Engineer: The target is a nuclear transport factor 2 family protein from Rhabdothermincola: MSGPDALARRAAQRYVDAVNDADGERLLALFDEHATLLHPTGRYEGHASIRRFYEEIVFAGRARLRPGRLVAEDRTAMLEFFATSPLADADAAPLRTLDVFTVDGNGAITELVVYYL
The starting binder is an antibody Fv, a heavy chain (HC) and a light chain (LC), each numbered sequentially: VH: DVQLQESGPSLVKPSQTLSLTCSVTGDSITYNAWSWIRKFPGNRLEYMGYVTLFGNAFYNPSLKSRISITRDTSKNQYYLDLNSVTTEDTATYYCANFRGEYWGQGTLVTVSA VL: DIVLTQSPATLSVTPGNSVSLSCRASQSVGNTLHWYQQKSHESPRLLIKYATTRMSGIPSRFSGSGSGTDFTLSINSVETEDFGMYFCQQHYLGRSTFGGGTKLEIK

Here is the predicted structure of the unmutated complex.
């Protein structure tokens, strides 16, 4: 069924794949041109700012996302992540986050909120 | 156009709590994450911690038991509290945004009996 | 903890000459390495973000290079206003550390 929660769930799943493939062009295509990323370290508005965040921090840090629980309702999806990097110390605990995706009627991400757990 | 200004005491006695305020003008503090950094005699910098965009904080592990960073969005201010200070906490304290684009002018705090 | 080791600790130079300042990380930080200048009685000033990106208003004689564990700040044709302390900083996964600094002084 192609409902609003299905659009949000699909966006979250495609986000994981794009990040883990380090595919910046595919990742940005998931976001609306005026999307906002709200991250503990700052607010990133629009494609240019979001691109730099992922290129300079996530991809340069070789982040690998292992997804946990995914819950979606209406145009919102909430997805737990366990983020690791081969660049971190071997005994480092994964960074746990909760990512909240909001999509529009076409399934484009208009807002992504990241919380550290 | 964003400006930061530290304020608080310049002299604190050992075992007391060091409390500093950073006043931010030119933007809402809800649009950034905000740090405290200190510079010891001898020019060594130490990153102390930051308050996130969402108001919770993360701290340097060496300070974790003694440090608190909080904010008040209605006053556009954020705060440092450092408990149980010793003379080793004598330093110039800076507020800055997380990305290091904006810094206060710094305030020297001396811990002396 | 990621330790940043800066060398040399002090670098004496005649104005007009070029210099390179080194920052070495104890483990790879990708390109999440930043360079600051701090002159006497001033706050730190961000010069280079993410290893190579010069901040607006910073003279073109400053440049950054490197990735992973080895990073360099280059100053071509040092000017008298360039003397002071230089620090590198990393902030991998929301944690930050500073290097010990390099003092750039007149020869």
């Amino acid at each position: 069924m192609s409902g609003p929660d299905a659009l949000a769930r699909r966006a979250a799943q495609r986000y994981v794949d794009a990040v883990n493939d380090a595919d910046g062009e595919r990742l940005l295509a998931l976001f609306d041109e005026h999307a906002t990323l709200l991250h503990p370290t700052g607010r990133y508005e629009g494609h240019a700012s979001i691109r730099r965040f992922y290129e300079e921090i996530v991809f340069a840090g070789r982040a690998r996302l292992r997804p946990g629980r995914l819950v979606a309702e209406d145009r919102t999806a909430m997805l737990e992540f366990f983020a690791t990097s081969p660049l971190a110390d071997a005994d480092a605990a994964p960074l746990r986050t909760l990512d909240v995706f909001t999509v529009d009627g076409n399934g484009a991400i208009t807002e992504l909120v990241v919380y550290y757990l | 156009d964003v400006q930061l200004q530290e304020s608080g005491p310049s002299l604190v006695k050992p075992s007391q709590t060091l409390s500093l305020t950073c006043s931010v003008t030119g933007d809402s503090i809800t649009y950034n994450a905000w740090s405290w950094i200190r510079k010891f005699p001898g020019n060594r910098l130490e990153y102390m911690g930051y308050v996130t965009l969402f108001g919770n904080a993360f701290y340097n592990p060496s300070l974790k038991s003694r440090i608190s960073i909080t904010r008040d969005t209605s006053k556009n201010q954020y705060y440092l509290d450092l408990n149980s200070v010793t003379t080793e906490d004598t330093a110039t304290y800076y507020c800055a945004n997380f990305r290091g684009e904006y810094w206060g002018q710094g305030t020297l705090v001396t811990v002396s009996a | 903890d990621i330790v940043l080791t800066q060398s040399p600790a002090t670098l004496s130079v005649t104005p007009g000459n070029s210099v390179s300042l080194s920052c070495r990380a104890s483990q790879s930080v990708g390109n999440t390495l930043h360079w600051y200048q701090q002159k006497s009685h001033e706050s730190p000033r961000l010069l280079i973000k993410y290893a190579t990106t010069r901040m607006s208003g910073i003279p073109s004689r400053f440049s950054g290079s490197g990735s992973g564990t080895d990073f360099t700040l280059s100053i071509n044709s040092v000017e008298t206003e360039d003397f002071g302390m230089y620090f590198c900083q990393q902030h991998y996964l929301g944690r930050s550390t500073f290097g010990g600094g390099t003092k750039l002084e007149i020869k």
Where does it sit on the target?

Analyst: On a mostly nonpolar patch built from strands, loops and a helix. Every structure and every binding effect we discuss is computed; nothing here is measured. In the starting model, HC Phe54, in the second heavy-chain loop, rests on target Leu38, His39, Pro40, Val113 and Tyr115. Beside it, HC Leu53 covers Leu38, Gly42 and Arg43 and pairs backbone to backbone with Pro40. HC Ala33 and Phe98 meet Thr41. The light chain reaches Ile57 with Tyr50, Ala88 with Tyr92 and Leu95 with Leu93. LC Lys49 lies near target Arg52, a like charge.

Engineer: Take HC alanine 33 to glycine, in the first heavy-chain loop. The alanine packs against target Thr41. Is it true that this swap would leave binding unaffected?

Analyst: No, binding is predicted to drop, by a large margin, so the starting design stays the reference. The model finds no dependable docked arrangement, so there are no new contacts to read. Losing the small methyl group that meets Thr41 may matter, though that is an inference.

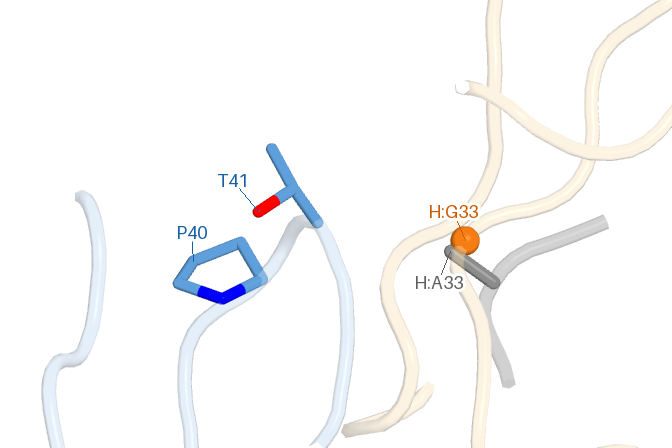
HC alanine 33 to glycine near target Pro40 and Thr41, with the old side chain gray, the new one orange and the target blue. In every panel, a dashed line is a polar contact in that particular model; the discussion ignores those that don't recur across predictions.

Engineer: Now three swaps at once: HC tyrosine 50 to proline, HC phenylalanine 98 to glutamine and LC serine 28 to valine. Tyr50 only grazes target Pro40 and Tyr116, Phe98 packs on Thr41, and Ser28 brushes Leu87. Describe the binding consequence.

Analyst: Decline, and a large one by prediction. The reference is unchanged. The variant's placement is too uncertain to show what replaces the old contacts. Giving up an aromatic ring at Thr41 for a polar side chain could contribute, but the three swaps can't be separated.

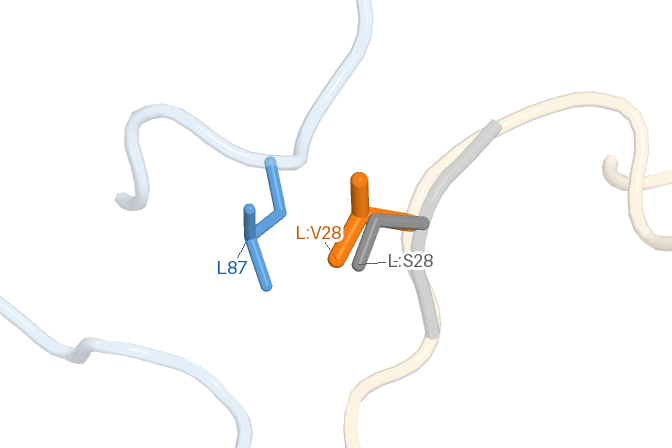
LC serine 28 to valine, laid onto the earlier design's pose, near target Leu87.

Engineer: Statement: LC tyrosine 92 to serine, in the third light-chain loop, would impair recognition of the target. Tyr92 covers target Ala88. True?

Analyst: True, recognition is predicted to be impaired, and badly. We keep the reference. No reliable pose emerges for Ser92. Serine is far smaller and has no ring, so it probably cannot cover Ala88 as tyrosine does.

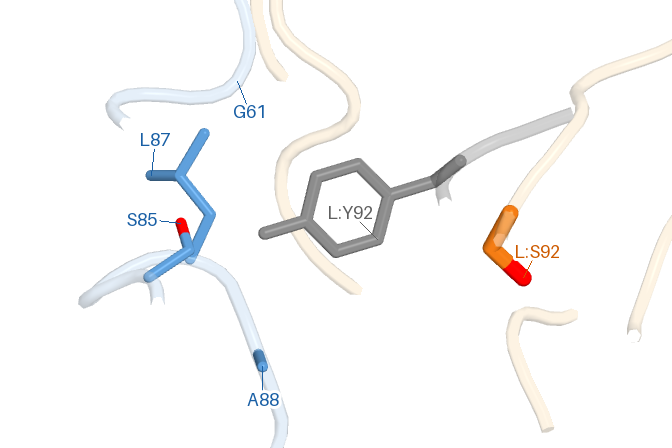
LC tyrosine 92 to serine, laid onto the earlier design's pose, near target Gly61, Ser85, Leu87 and Ala88.

Engineer: Next, HC phenylalanine 54 to aspartate, HC phenylalanine 58 to arginine and LC tyrosine 92 to phenylalanine, together. Phe54 fills the patch from Leu38 to Pro40 plus Val113 and Tyr115, Phe58 packs on Tyr116, and Tyr92 on Ala88. Does the trio give better affinity than the reference has?

Analyst: No, much poorer predicted affinity, and nothing carries forward. The docking is unresolved, so new contacts can't be named. A negative charge in place of Phe54 on a largely nonpolar surface is a plausible problem, but blame can't be assigned within the trio.

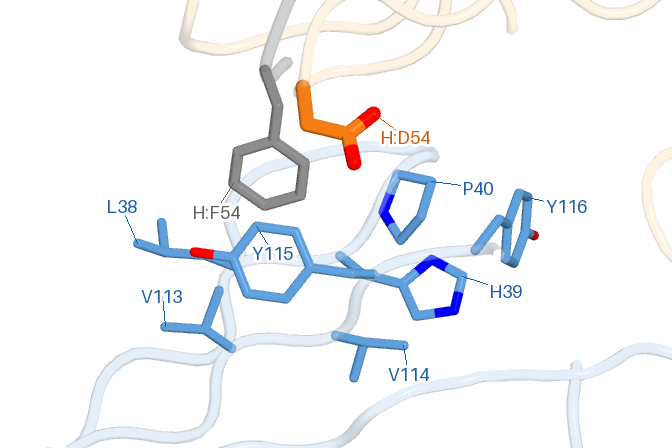
HC phenylalanine 54 to aspartate near target Leu38, His39, Pro40, Val113 and Tyr115.

Engineer: I wonder if you could help me understand LC glycine 30 to histidine, in the first light-chain loop. The glycine only skims target Leu87. How does recognition fare?

Analyst: Recognition is predicted to suffer heavily, so the reference holds. The model can't place the variant with confidence. Histidine is much bulkier than glycine, and there may be no room for it here.

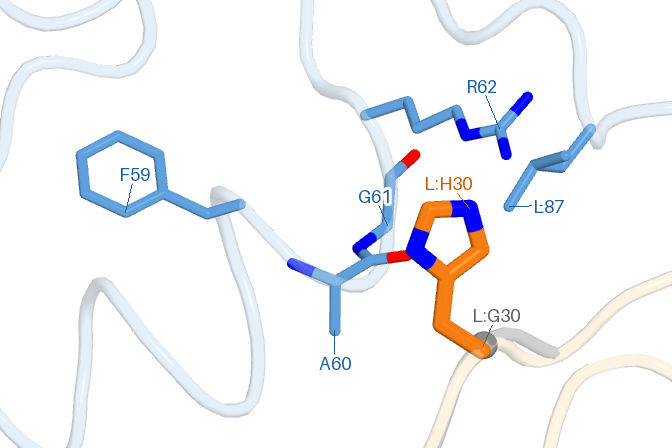
LC glycine 30 to histidine, laid onto the earlier design's pose, near target Phe59, Ala60, Gly61, Arg62 and Leu87.

Engineer: Another trio: HC phenylalanine 54 to asparagine, HC phenylalanine 58 to asparagine and LC tyrosine 92 to phenylalanine. The old residues touch what they did before: the Leu38 to Pro40 patch with Val113 and Tyr115, then Tyr116, then Ala88. Does this strengthen or weaken the complex?

Analyst: It weakens it greatly, by prediction, and the reference stands. Again there is no trustworthy pose. Asparagine is uncharged but still polar and smaller than phenylalanine, so lost nonpolar cover is a reasonable suspicion for the group as a whole.

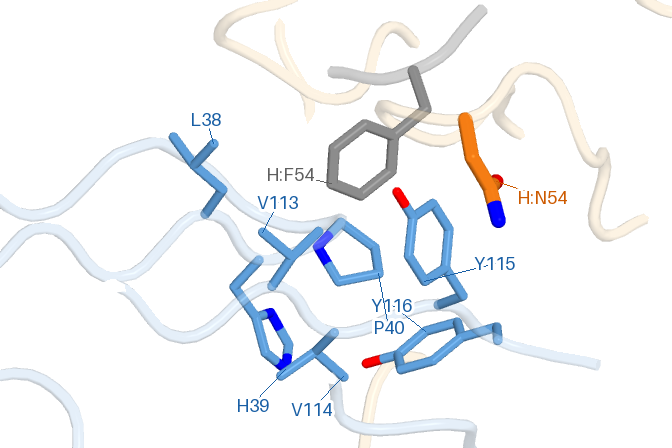
HC phenylalanine 54 to asparagine near target Leu38, His39, Pro40, Val113 and Tyr115.

Engineer: Back to HC Ala33, which packs on target Thr41, this time alanine 33 to serine. Is it true that binding would be unaffected?

Analyst: No, a large drop is predicted, and alanine stays in the reference. The variant's position on the target isn't settled. Serine is close to alanine in size but polar, so the spot may favor a small nonpolar group.

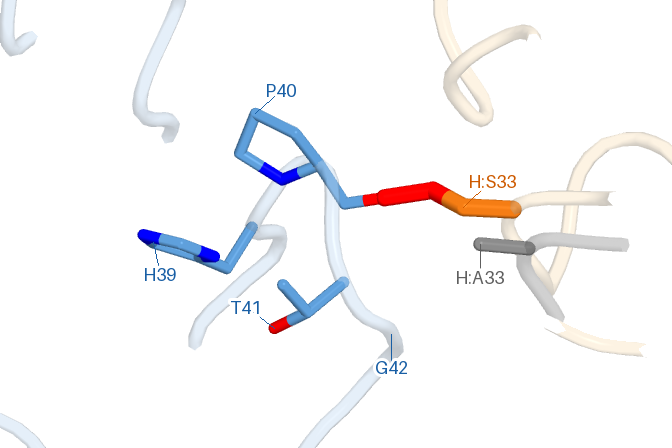
HC alanine 33 to serine near target His39, Pro40, Thr41 and Gly42.

Engineer: HC leucine 53 to threonine. The leucine packs on target Leu38, Gly42 and Arg43 and shares a backbone hydrogen bond with Pro40. The consequence?

Analyst: None, or close to it: predicted binding is about the same, and the reference keeps leucine. Thr53 packs only on Gly42, but its side chain hydrogen-bonds to the backbone of His39. The polar gain may roughly offset the lost nonpolar contact.

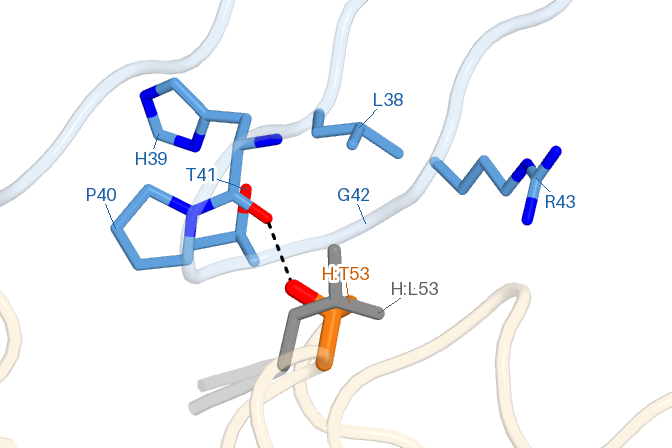
HC leucine 53 to threonine near target Leu38, His39, Pro40, Gly42 and Arg43.

Engineer: Statement: HC tyrosine 31 to asparagine would impair recognition. Tyr31 lies against target Arg43. True?

Analyst: Not true; recognition is predicted to improve, and this variant becomes the new reference. Asn31 makes only slight contact with Arg43, so the listed contacts don't explain the gain. At most, they suggest that a large ring isn't needed here.

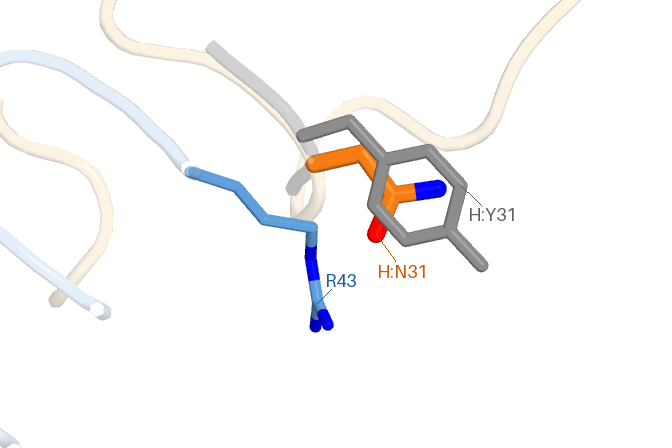
HC tyrosine 31 to asparagine near target Arg43.

Engineer: On that reference, HC phenylalanine 54 to arginine, LC glycine 30 to glutamate and LC asparagine 31 to alanine. Phe54 still covers Leu38 to Pro40, Val113 and Tyr115. Gly30 has no steady contact, while LC Asn31 packs on Ala60 and its side chain hydrogen-bonds to the backbone of Glu56. Does the set give better affinity?

Analyst: No, far poorer predicted affinity, and the reference with HC Asn31 remains. No confident arrangement results. The set puts two charges at the interface and removes a polar side chain, any of which could hurt; their shares are unknown.

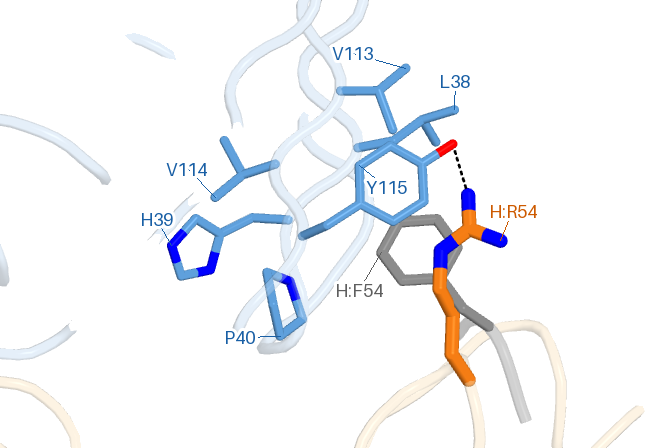
HC phenylalanine 54 to arginine near target Leu38, His39, Pro40, Val113 and Tyr115.

Engineer: I wonder how HC alanine 33 to glycine affects recognition now that HC Asn31 is in place. Ala33 still packs on target Thr41.

Analyst: Recognition is again predicted to suffer greatly, and the reference keeps alanine. This time the contacts are visible. Gly33 pairs with Thr41 through backbone alone, and HC Asn31 gains a backbone bond with Arg43. But HC Leu53 loses its backbone bond with Pro40, and HC Phe54 no longer packs on His39. Glycine's added flexibility may let the neighboring loop shift.

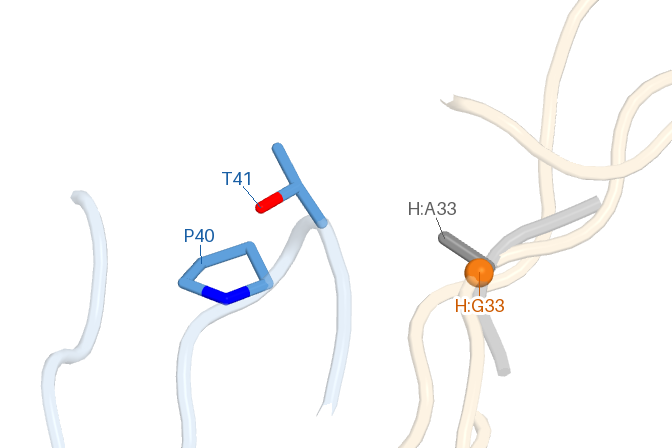
HC alanine 33 to glycine, in the design carrying HC Asn31, near target Pro40 and Thr41.

Engineer: Three more together: HC phenylalanine 58 to glutamine, HC arginine 99 to phenylalanine and LC glycine 94 to leucine. Phe58 packs on target Tyr116, Arg99 only brushes Thr41, Gly42 and Tyr44, and Gly94 barely meets Tyr116. Strengthen or weaken?

Analyst: Strengthen, by prediction, and all three join the reference. Gln58 has no steady contact, but Phe99 packs on Thr41 and LC Leu94 on Pro40, Thr41 and Tyr116. HC Asn31 also gains a backbone bond with Arg43. The added nonpolar cover probably helps, though the trio shares the credit.

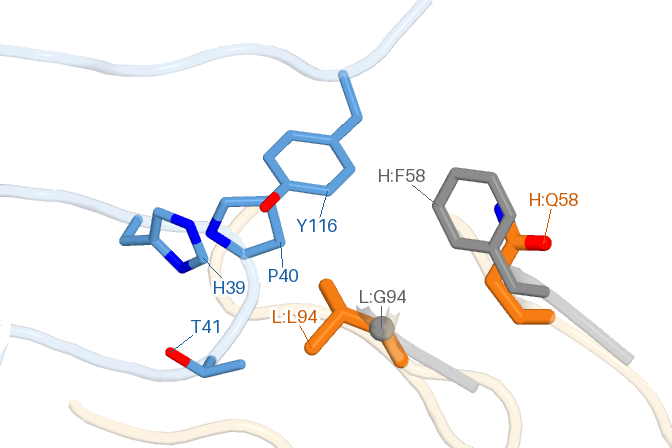
LC glycine 94 to leucine and HC phenylalanine 58 to glutamine near target His39, Pro40, Thr41 and Tyr116.

Engineer: Then LC leucine 94 to glutamine, alone. The leucine touches Pro40, Thr41 and Tyr116. Is it true that binding would be unaffected?

Analyst: No, binding is predicted to drop plainly, so leucine stays. Gln94 keeps only Tyr116, and the backbone bond between HC Asn31 and Arg43 disappears. A polar side chain likely suits this nonpolar contact less well than leucine.

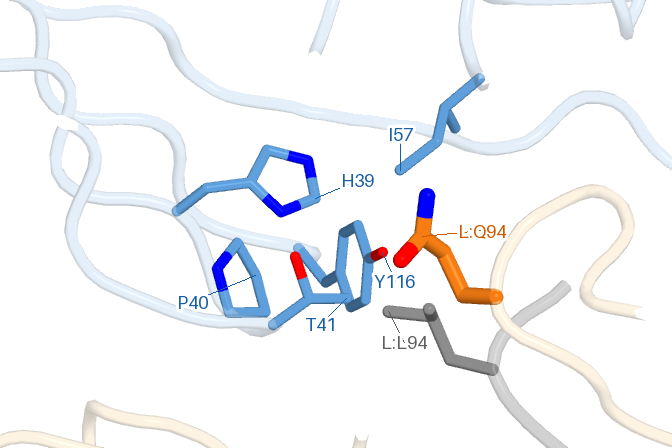
LC leucine 94 to glutamine near target His39, Pro40, Thr41, Ile57 and Tyr116.

Engineer: HC phenylalanine 54 to serine, HC phenylalanine 99 to tyrosine and LC tyrosine 92 to phenylalanine. Phe54 now also reaches Val114 besides its usual patch, Phe99 packs on Thr41, and Tyr92 lightly touches Leu87 and Ala88. One word?

Analyst: Decline, again large and again predicted; the reference is untouched. The pose is too uncertain to read. Small, polar serine leaves much of Phe54's patch uncovered, a likely factor, but the set isn't separable.

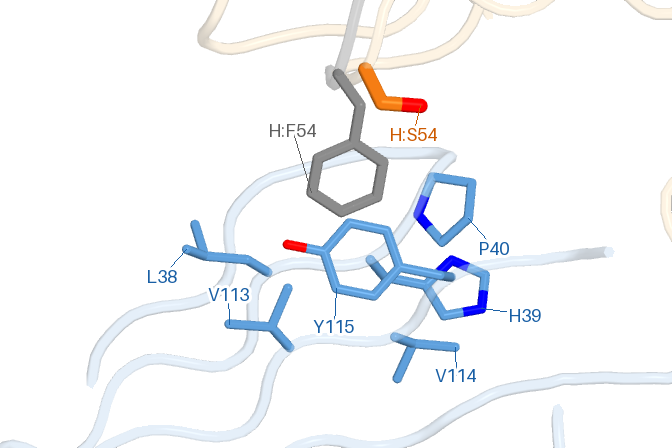
HC phenylalanine 54 to serine near target Leu38, His39, Pro40, Val113, Val114 and Tyr115.

Engineer: Statement: HC phenylalanine 54 to isoleucine, by itself, would impair recognition. The ring packs on Leu38, His39, Pro40, Val113, Val114 and Tyr115. True?

Analyst: True, a large impairment is predicted, and Phe54 stays. No firm pose forms. Isoleucine is nonpolar too, so greasiness alone seems insufficient; the larger aromatic ring itself appears to matter.

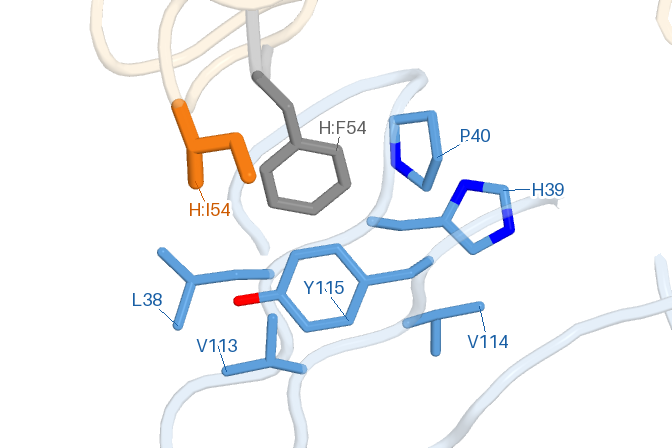
HC phenylalanine 54 to isoleucine near target Leu38, His39, Pro40, Val113, Val114 and Tyr115.

Engineer: HC leucine 53 to threonine once more, on the current reference. The leucine packs on Leu38, His39, Pro40 and Gly42 and keeps its backbone bond with Pro40. Does it give better affinity now?

Analyst: Yes, better predicted affinity, and threonine enters the reference. Thr53 packs on Leu38, Pro40 and Gly42, retains the backbone bond, and its side chain hydrogen-bonds to the backbones of His39, Pro40 and Gly42. LC Tyr50 loses its contact with Glu56. The extra polar bonds, made with little packing lost, probably account for the gain.

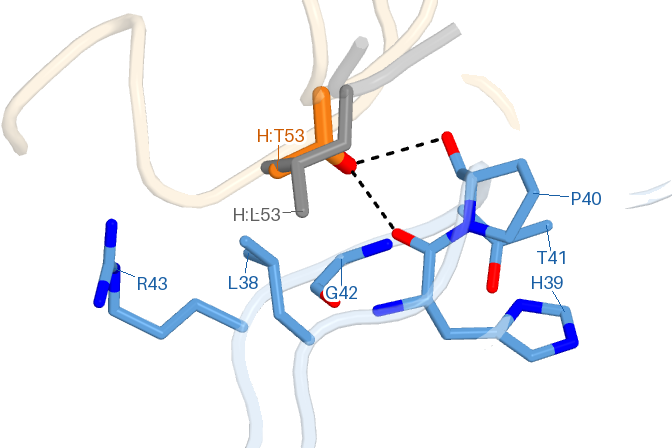
HC leucine 53 to threonine, in the later reference, near target Leu38, His39, Pro40, Gly42 and Arg43.

Engineer: I wonder about HC asparagine 32 to isoleucine, HC phenylalanine 54 to threonine and HC phenylalanine 99 to histidine. Asn32 barely meets Thr41 and Gly42, Phe54 covers its patch around Pro40 and Tyr115, and Phe99 packs on Thr41. How does recognition fare?

Analyst: It is predicted to suffer severely, and the reference is kept. No dependable pose appears. Threonine is too small to replace Phe54's ring, which may weigh heavily, but the three swaps came as one.

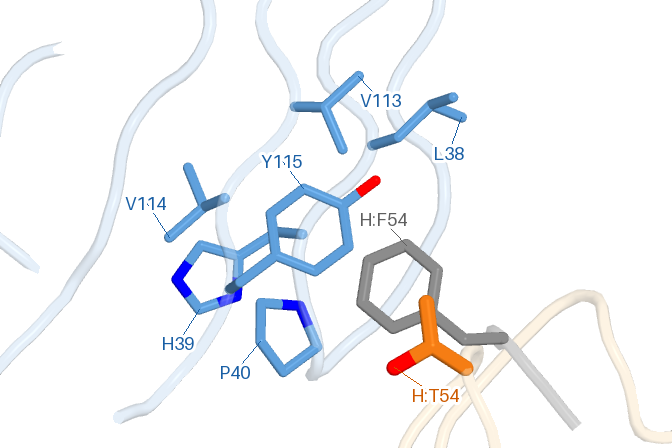
HC phenylalanine 54 to threonine near target Leu38, His39, Pro40, Val113, Val114 and Tyr115.

Engineer: Which design comes out best overall?

Analyst: The reference with HC Asn31, Thr53, Gln58 and Phe99 plus LC Leu94, predicted to bind far better than the start: VH: DVQLQESGPSLVKPSQTLSLTCSVTGDSITNNAWSWIRKFPGNRLEYMGYVTTFGNAQYNPSLKSRISITRDTSKNQYYLDLNSVTTEDTATYYCANFFGEYWGQGTLVTVSA VL: DIVLTQSPATLSVTPGNSVSLSCRASQSVGNTLHWYQQKSHESPRLLIKYATTRMSGIPSRFSGSGSGTDFTLSINSVETEDFGMYFCQQHYLLRSTFGGGTKLEIK

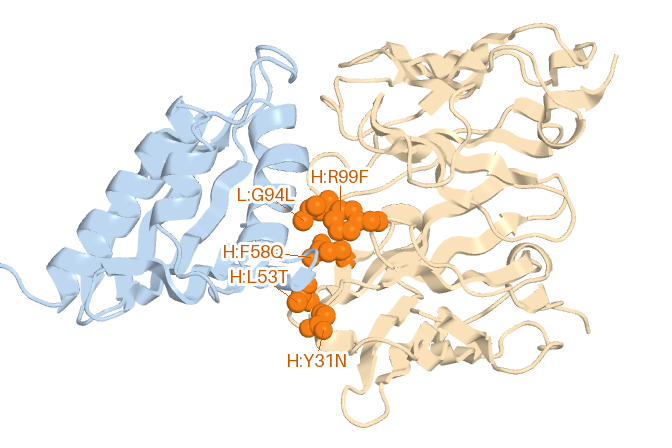
The whole final complex, with the target pale blue, the binder pale orange and the side chains that differ from the start as orange spheres.

Engineer: So what does this target want from a binder?

Analyst: The predictions favor an aromatic ring at HC 54, over Leu38 to Pro40, Val113 and Tyr115. Isoleucine alone fails there, and every set containing a polar or charged replacement fails too. They favor alanine at HC 33, since glycine and serine both cost heavily.

At HC 53, threonine suits the exposed backbone of His39, Pro40 and Gly42, but its benefit depends on context: it is neutral in the starting design and helpful later. At LC 94, leucine beats glutamine over Pro40 and Thr41. Phe99 in HC likely adds cover on Thr41, though it is never tested alone.

HC 31 does better with asparagine than tyrosine, for reasons the contacts leave open. HC 58 can apparently give up its ring, at least alongside Phe99 and Leu94.

On the light chain, the predictions favor keeping Tyr92 over serine; phenylalanine there is tried only in mixed sets. They also favor glycine at 30 over bulky histidine. In the final model, LC Lys49 forms a salt bridge with Glu56, and the LC Ser28 side chain bonds to the backbone of Leu87.

What to avoid, then, is shrinking the ring at HC 54, altering the small residue at HC 33, and trading nonpolar cover for polarity around Pro40 and Thr41 unless, as with Thr53, the new group finds backbone to bond with.